# Reshaping a helical minibinder against UbiX

A loop phenylalanine, with a leucine beside it and a cluster of aspartates just before it, marks this site on the flavin prenyltransferase UbiX from Bacteroidota. A binder here meets greasy and negatively charged surfaces side by side.

Target sequence: MKIVVAVTAASGALYARLCLEQLLRAEEVSEIALVYSTHASEVADFEGVTMPEDPRIRIFDNDDLFAPPASGSADYDAMAVVPCSVGTLGRIACGVSQSLIERAADVMLKERRRLVLVVRETPLSLIHLRNMTALTEAGAVVLPASPGFYARPSSVEELCRSVAERVTALLGISGPRYRWTGEGRSAGRNDSDSEK

Starting minibinder, 79 residues: GPSPVLRRLQRRFDRLKGRYRKKLAKLKKLKAMYKDAKRRGASRAEINRLRRAVAAKRRELRRMAQRTWRAEDAVKRAQ

Predicted starting complex, target first:
Amino acid sequence: MKIVVAVTAASGALYARLCLEQLLRAEEVSEIALVYSTHASEVADFEGVTMPEDPRIRIFDNDDLFAPPASGSADYDAMAVVPCSVGTLGRIACGVSQSLIERAADVMLKERRRLVLVVRETPLSLIHLRNMTALTEAGAVVLPASPGFYARPSSVEELCRSVAERVTALLGISGPRYRWTGEGRSAGRNDSDSEK
Amino acid sequence: GPSPVLRRLQRRFDRLKGRYRKKLAKLKKLKAMYKDAKRRGASRAEINRLRRAVAAKRRELRRMAQRTWRAEDAVKRAQ
């Protein structure tokens, strides 16, 4: 699968790092097109977050409106905007393609491919909510950066991973996991059961 | 083989893409100048001038992109 990951200038660059790390663990991911909005790198630097480097990650300039993510024929299967600023949300909702990020999102919507928007903003205005409604009607998934506490996370990273795991699932990625079908362990996954 | 119409549309699309690439290179140079001016602690006037120049070139590129996307759509419709 070929995935577009857009990082915009909203708080939570860690969500982007964790999403990238999880995508890189998936064998079915052959390419990640990574795009930063104008100020996204500054937010990541301020938050002390660095993104992983890997041969499967191709970085494109947000001003390059003819990079592969801008074309439906480049066959990107899905896209995540993580974190998604409310400005980016609004431009996508209005069909205003002023950057590669917005153009790529528009391509996902018109090709009826998966688009996940990890919105980070609090509080939300009525305008933000209307934009989220419009994008949901258009087939996007609005996934607020609202981490879960049910797993009783012991770190900020573990807390944020609850969002990243949900994002990768919504992108259609089958992560590696213990197969539990009732017939026991499959090959290559035996060490944790024996140590109980 | 492609029709004469399809060949003309493809050539127009390729020309518009090439022009976009050249203007993008100019924008990248302006962005580098802006970053350098901020790093050097240049005057507020110089920084603002460069910021406006980047914004203006970006708007030019957006208009060129719209024309080029329309040319791409015309190629797809002729196929």

Every structure and every effect on binding described here is predicted by computation, not measured.

The binder presents two helices. On helix 1, Lys17 and Tyr20 meet target Phe66, while Leu24, Leu27, Lys28 and Lys31 face the acidic patch of target Asp61, Asp63 and Asp64. On helix 2, Arg58 pairs with target Asp63, Arg62 reaches target Gln98, and Ala65, Thr68 and Trp69 gather around target Phe66. All mutations are in the binder. Each mutant is built from, and compared with, the working design, meaning the best one so far.

## p.Tyr20Glu

The mutation p.Tyr20Glu is strongly disfavored by the calculation. Tyr20 lays its ring against target Leu65 and Phe66 and hydrogen-bonds to the target backbone at Asp63 and Leu65. With glutamate, the binder cannot be placed reliably. Losing the ring and bringing negative charge toward the aspartates probably both hurt. Tyr20 stays.

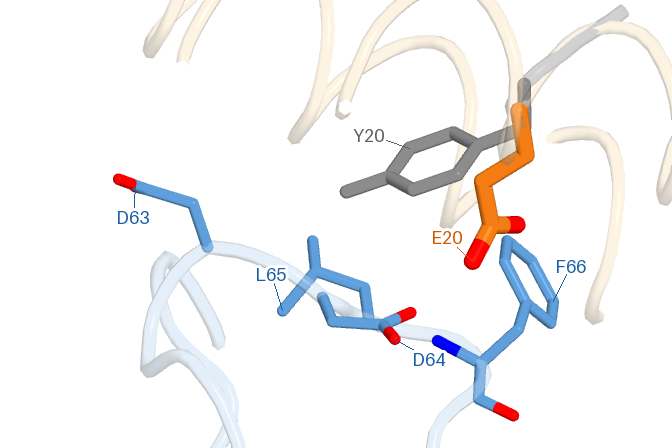
The p.Tyr20Glu mutant is overlaid on the earlier pose, with the old side chain gray, the new one orange, and target Asp63, Asp64, Leu65 and Phe66 blue. Here and below, any dashes link polar atoms that lie close in one sampled model; some don't hold up in repeat predictions, and the text doesn't count them.

## p.Leu24Tyr

The calculation favors p.Leu24Tyr. Leucine rests against target Asp63 and Asp64; tyrosine keeps those contacts and extends to target Asp61, forming a hydrogen bond. A longer side chain with a polar tip plausibly suits this acidic surface better than plain hydrocarbon. On helix 2, Glu72 also gains a hydrogen bond to target Ser71, and Asp73 a salt bridge to target Lys110. This mutant becomes the working design.

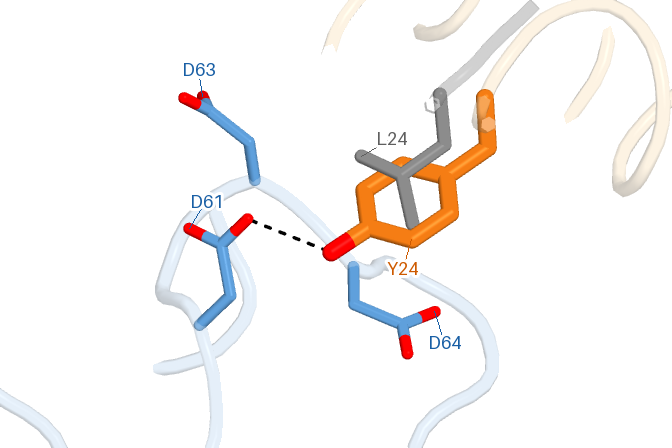
The mutation p.Leu24Tyr is shown beside target Asp61, Asp63 and Asp64.

## p.Arg58Asn

With p.Arg58Asn, the design is disfavored. Arginine lies against target Asp63 and forms a salt bridge with it, whereas the shorter, neutral asparagine only grazes it. The missing charge pair is the likely cost, and Arg58 is retained.

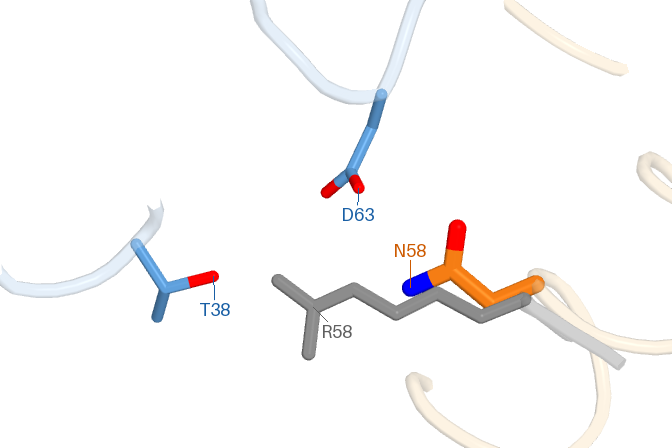
The mutation p.Arg58Asn appears with target Thr38 and Asp63.

## p.Tyr20His/p.Glu72Gln

The calculation is roughly indifferent to p.Tyr20His/p.Glu72Gln. His20 still covers target Leu65 and Phe66 but lacks tyrosine's backbone hydrogen bonds. Gln72 remains against target Ser71 while its hydrogen bond moves to target Arg103.

Elsewhere, binder Phe13 meets target Phe66, Gln66 bonds to the backbone of target Ser97, and Asp73 pairs with target Arg103, while Ala65 leaves target Leu65. Gains may offset losses, so the tie does not show that either mutation is harmless alone. Neither is kept.

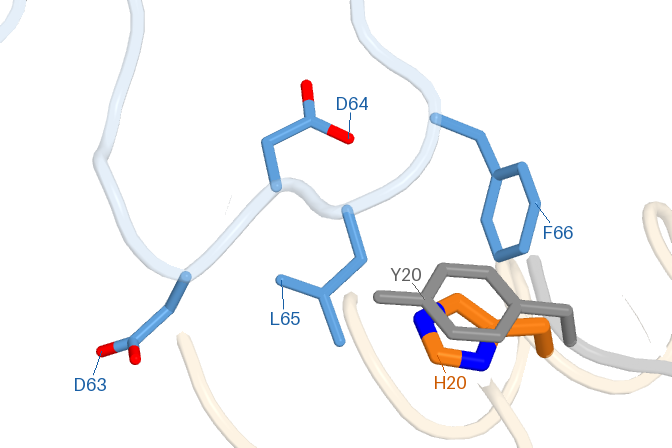
The p.Tyr20His change is drawn with target Asp63, Asp64, Leu65 and Phe66.

## p.Arg58Asn/p.Leu61Val

The pair p.Arg58Asn/p.Leu61Val is heavily disfavored. The salt bridge from Arg58 to target Asp63 disappears, as does the faint contact of Leu61 with target Leu65, and neither replacement holds a stable contact. Although binder Phe13 gains target Phe66, helix 1 loosens at the acidic patch: Tyr20 loses its backbone bond to target Asp63, Leu27 leaves that residue, and Tyr24 no longer leans on target Asp61. Because p.Arg58Asn alone costs less, valine appears to add damage in this combination. The mutant is dropped.

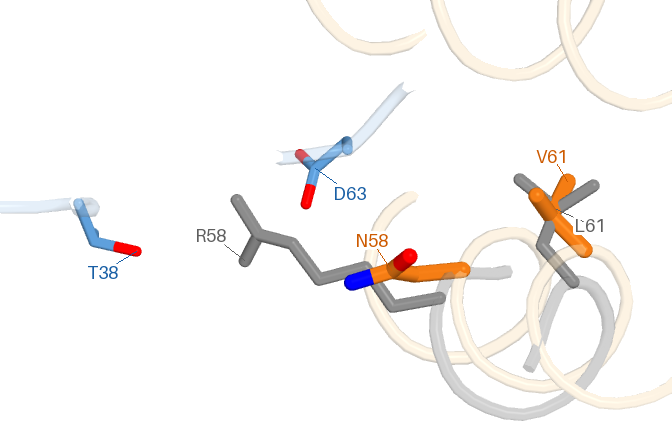
The pair p.Arg58Asn/p.Leu61Val is shown with target Thr38 and Asp63.

## p.Leu61Phe

On its own, p.Leu61Phe is disfavored by the calculation. Like leucine, phenylalanine at this helix 2 position only brushes target Leu65, and binder Ala65 gains contact with target Phe66. The contacts do not explain the result. The working design is unchanged.

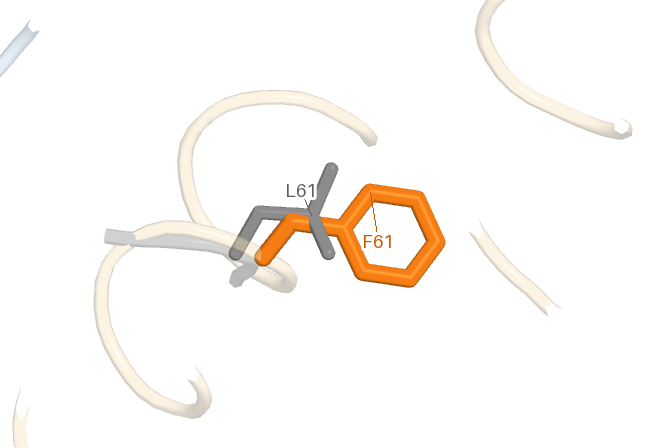
The mutation p.Leu61Phe is shown with no target residue near enough to draw.

## p.Arg21Val/p.Leu27Arg

The calculation strongly disfavors p.Arg21Val/p.Leu27Arg. In the working design, Arg21 on helix 1 serves both kinds of surface: it forms a salt bridge with target Asp64, lies against target Phe66 and hydrogen-bonds to that residue's backbone. Valine does none of this.

Arg27 adds a salt bridge to target Asp63, while Gln66 and Lys76 gain bonds to target Ser97 and Glu111, respectively. However, Tyr24 slips off target Asp63, Lys31 loses its pairing with target Asp61, and Arg62 stops resting on target Gln98. Removing Arg21 is a plausible main cause, though it is not isolated. Both mutations are discarded.

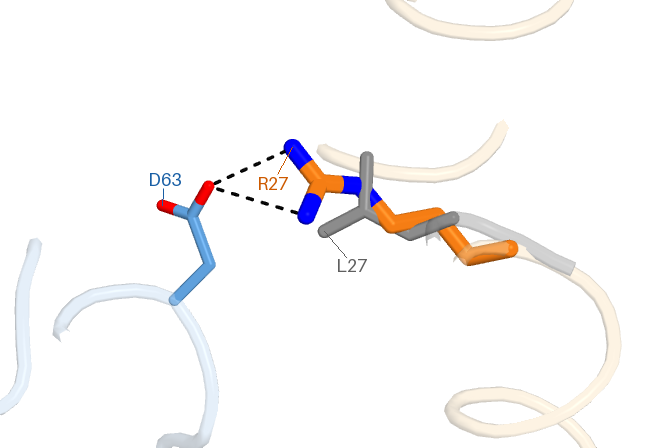
The p.Leu27Arg change appears next to target Asp63.

## p.Arg58Tyr/p.Thr68Glu

Together, p.Arg58Tyr/p.Thr68Glu are disfavored by a wide margin. No dependable bound arrangement emerges, so only the old contacts can guide us. Tyrosine lacks the charge with which Arg58 engages target Asp63, and Glu68 would put a carboxylate where threonine touches the nonpolar target Phe66. Either could be costly, and neither is carried forward.

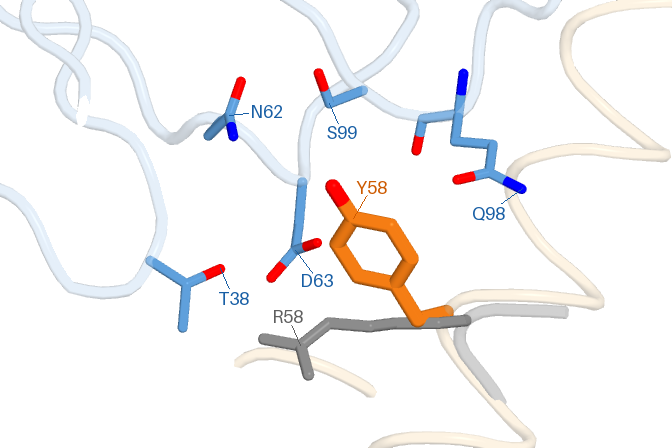
The p.Arg58Tyr change is overlaid on the earlier pose, among target Thr38, Asn62, Asp63, Gln98 and Ser99.

## p.Leu61Asn/p.Arg62Gln

The double mutant p.Leu61Asn/p.Arg62Gln is favored by the calculation. Asn61 skims target Leu65 as leucine does. Gln62, like arginine, sits against target Gln98 and hydrogen-bonds to its backbone, a job that an amide can do without a positive charge. These unchanged contacts leave the gain unexplained, and neither mutation can take sole credit. Both enter the working design.

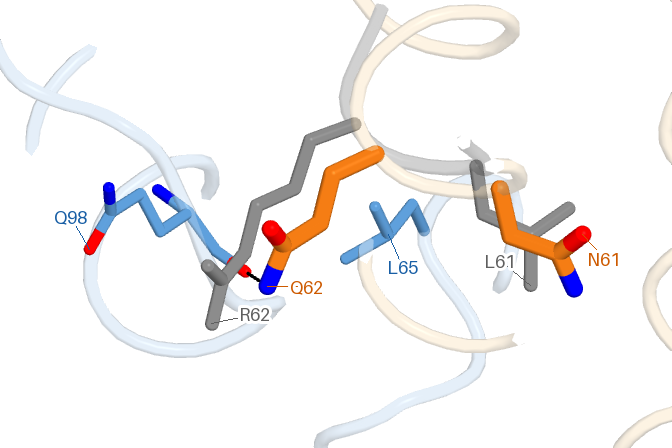
The pair p.Leu61Asn/p.Arg62Gln is drawn with target Leu65 and Gln98.

## p.Tyr20His/p.Tyr24His

Introducing p.Tyr20His/p.Tyr24His gives a disfavored design. His20 retains only target Phe66 and His24 only target Asp64, and the hydrogen bonds of both tyrosines vanish. Binder Glu72 picks up contact with target Ser71. The smaller rings seem unable to span the loop as tyrosine does, although their separate costs are unknown. Both tyrosines remain.

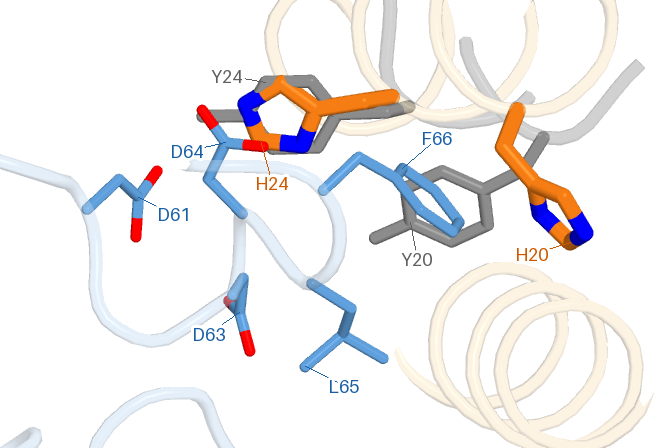
The pair p.Tyr20His/p.Tyr24His is shown along target Asp61, Asp63, Asp64, Leu65 and Phe66.

## p.Phe13Met/p.Glu72Lys

The calculation disfavors p.Phe13Met/p.Glu72Lys. Phe13, on helix 1, has a marginal contact with target Phe66 that methionine does not maintain. Glu72 forms a salt bridge with target Arg103 in the current working design, whereas Lys72 merely grazes target Ser71. Reversing the charge near an arginine is a reasonable suspect, but methionine may contribute. The pair is set aside.

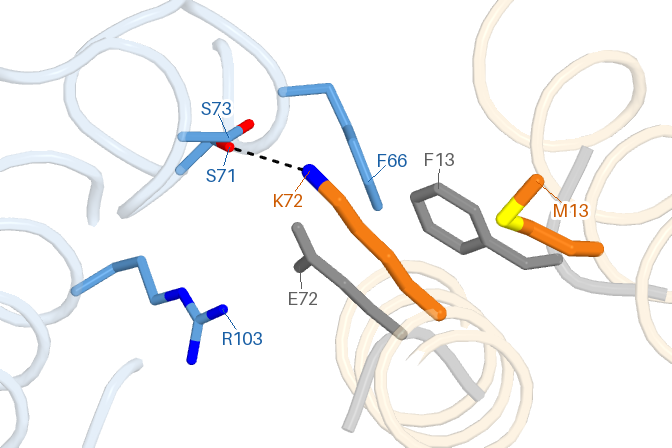
The pair p.Phe13Met/p.Glu72Lys appears with target Phe66, Ser71, Ser73 and Arg103.

## p.Leu27Phe/p.Lys76Arg

The mutant p.Leu27Phe/p.Lys76Arg comes out disfavored. Lys76, late in helix 2, hardly reaches target Gly72, while arginine makes a salt bridge with target Glu111. Phe27 contacts target Asp63 as leucine does, but neighboring Tyr24 loses its packing against target Asp61. The bulkier ring may disturb that tyrosine, and a new salt bridge evidently does not guarantee a better design. Neither mutation is adopted.

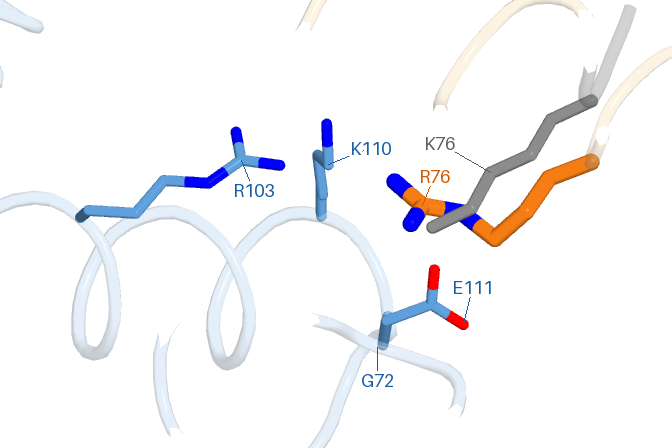
The p.Lys76Arg change is drawn with target Gly72, Arg103, Lys110 and Glu111.

## p.Tyr24Lys/p.Trp69Tyr

The combination p.Tyr24Lys/p.Trp69Tyr is sharply disfavored by the calculation, and its modelled complex is too uncertain to interpret. It removes the Tyr24 ring from the target aspartates. It also replaces Trp69, which touches target Leu65, Phe66, Ser97 and Arg103 and hydrogen-bonds to the backbone of that leucine. Lysine complements the acidic patch in charge but may lack the shape to cover it. This mutant alone cannot apportion blame, and it is dropped.

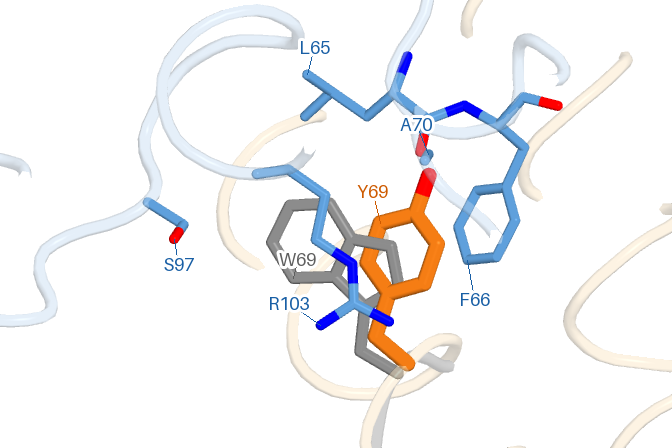
The p.Trp69Tyr change is overlaid on the earlier pose, with target Leu65, Phe66, Ala70, Ser97 and Arg103.

## p.Val5Glu/p.Trp69Tyr

The calculation favors p.Val5Glu/p.Trp69Tyr. Tyr69 preserves the hydrogen bond to the backbone of target Leu65 and still lies against target Phe66 and Arg103, though it gives up packing with target Leu65 and Ser97. Position 5, early in helix 1, has no lasting target contact as either residue. The contacts do not reveal the source of the gain. Tyrosine is evidently acceptable at position 69, which points toward Lys24 as the previous mutant's main problem. Both new mutations join the working design.

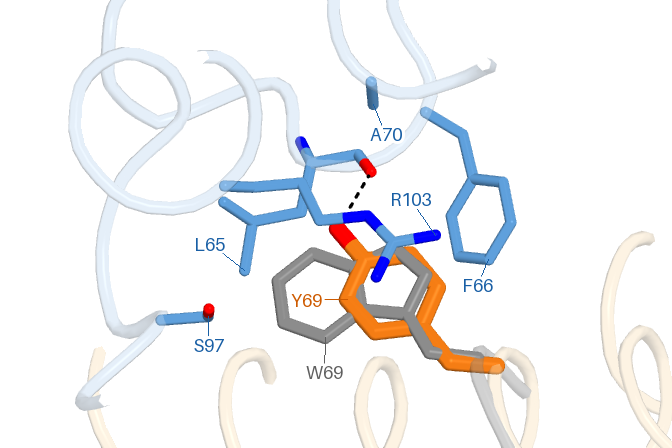
The p.Trp69Tyr change is shown among target Leu65, Phe66, Ala70, Ser97 and Arg103.

## p.Arg58Ala/p.Tyr69Phe

With p.Arg58Ala/p.Tyr69Phe, the design is strongly disfavored. Alanine loses the hold that Arg58 has on target Asp63. Phe69 contacts target Leu65, Phe66 and Arg103 but, having no hydroxyl, forfeits the backbone hydrogen bond. Binder Phe13 gains contact with target Phe66. The polar losses probably outweigh the added nonpolar contact, though their shares cannot be separated. The working design stands.

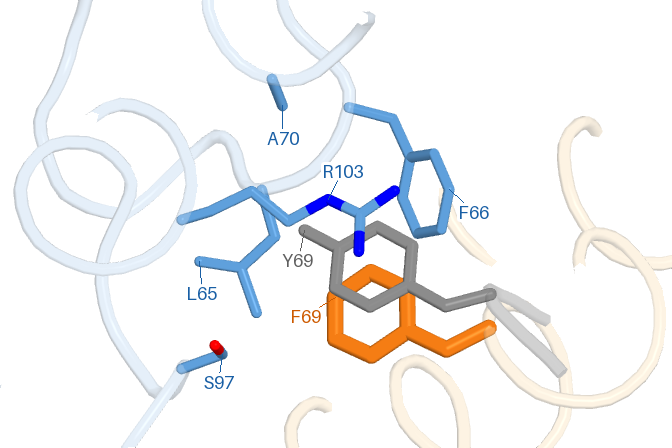
The p.Tyr69Phe change appears with target Leu65, Phe66, Ala70, Ser97 and Arg103.

## What this target wants from a binder

The best design of the series carries p.Val5Glu/p.Leu24Tyr/p.Leu61Asn/p.Arg62Gln/p.Trp69Tyr. The calculation strongly favors it over the start, and its interface is predicted with confidence.

Final sequence: GPSPELRRLQRRFDRLKGRYRKKYAKLKKLKAMYKDAKRRGASRAEINRLRRAVAAKRRENQRMAQRTYRAEDAVKRAQ

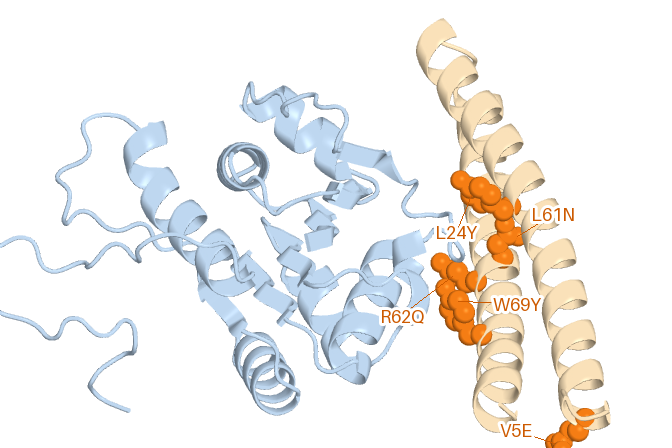
The final complex shows the target in pale blue and the binder in pale orange, with side chains that differ from the start as orange spheres.

The predictions favor rings that both pack and hydrogen-bond along the target loop from Asp61 to Phe66: tyrosine at binder positions 20 and 24, and tyrosine or tryptophan at 69. They also favor long, positive side chains facing the target aspartates. The evidence is most direct for Arg58, comes from a double mutant for Arg21, and rests on contacts alone for Lys31.

Around this core, binder Lys17, Leu27, Ala65 and Thr68 supply packing, while Gln62 and Gln66 bond to the target backbone at Gln98 and Ser97, respectively.

The predictions argue against glutamate at binder position 20, phenylalanine at 61, and losing the positive charge at 58. Less directly, the double mutants caution against histidine or lysine at 24, valine at 21 or 61, glutamate at 68, lysine at 72, and a ring at 69 that cannot donate a hydrogen bond.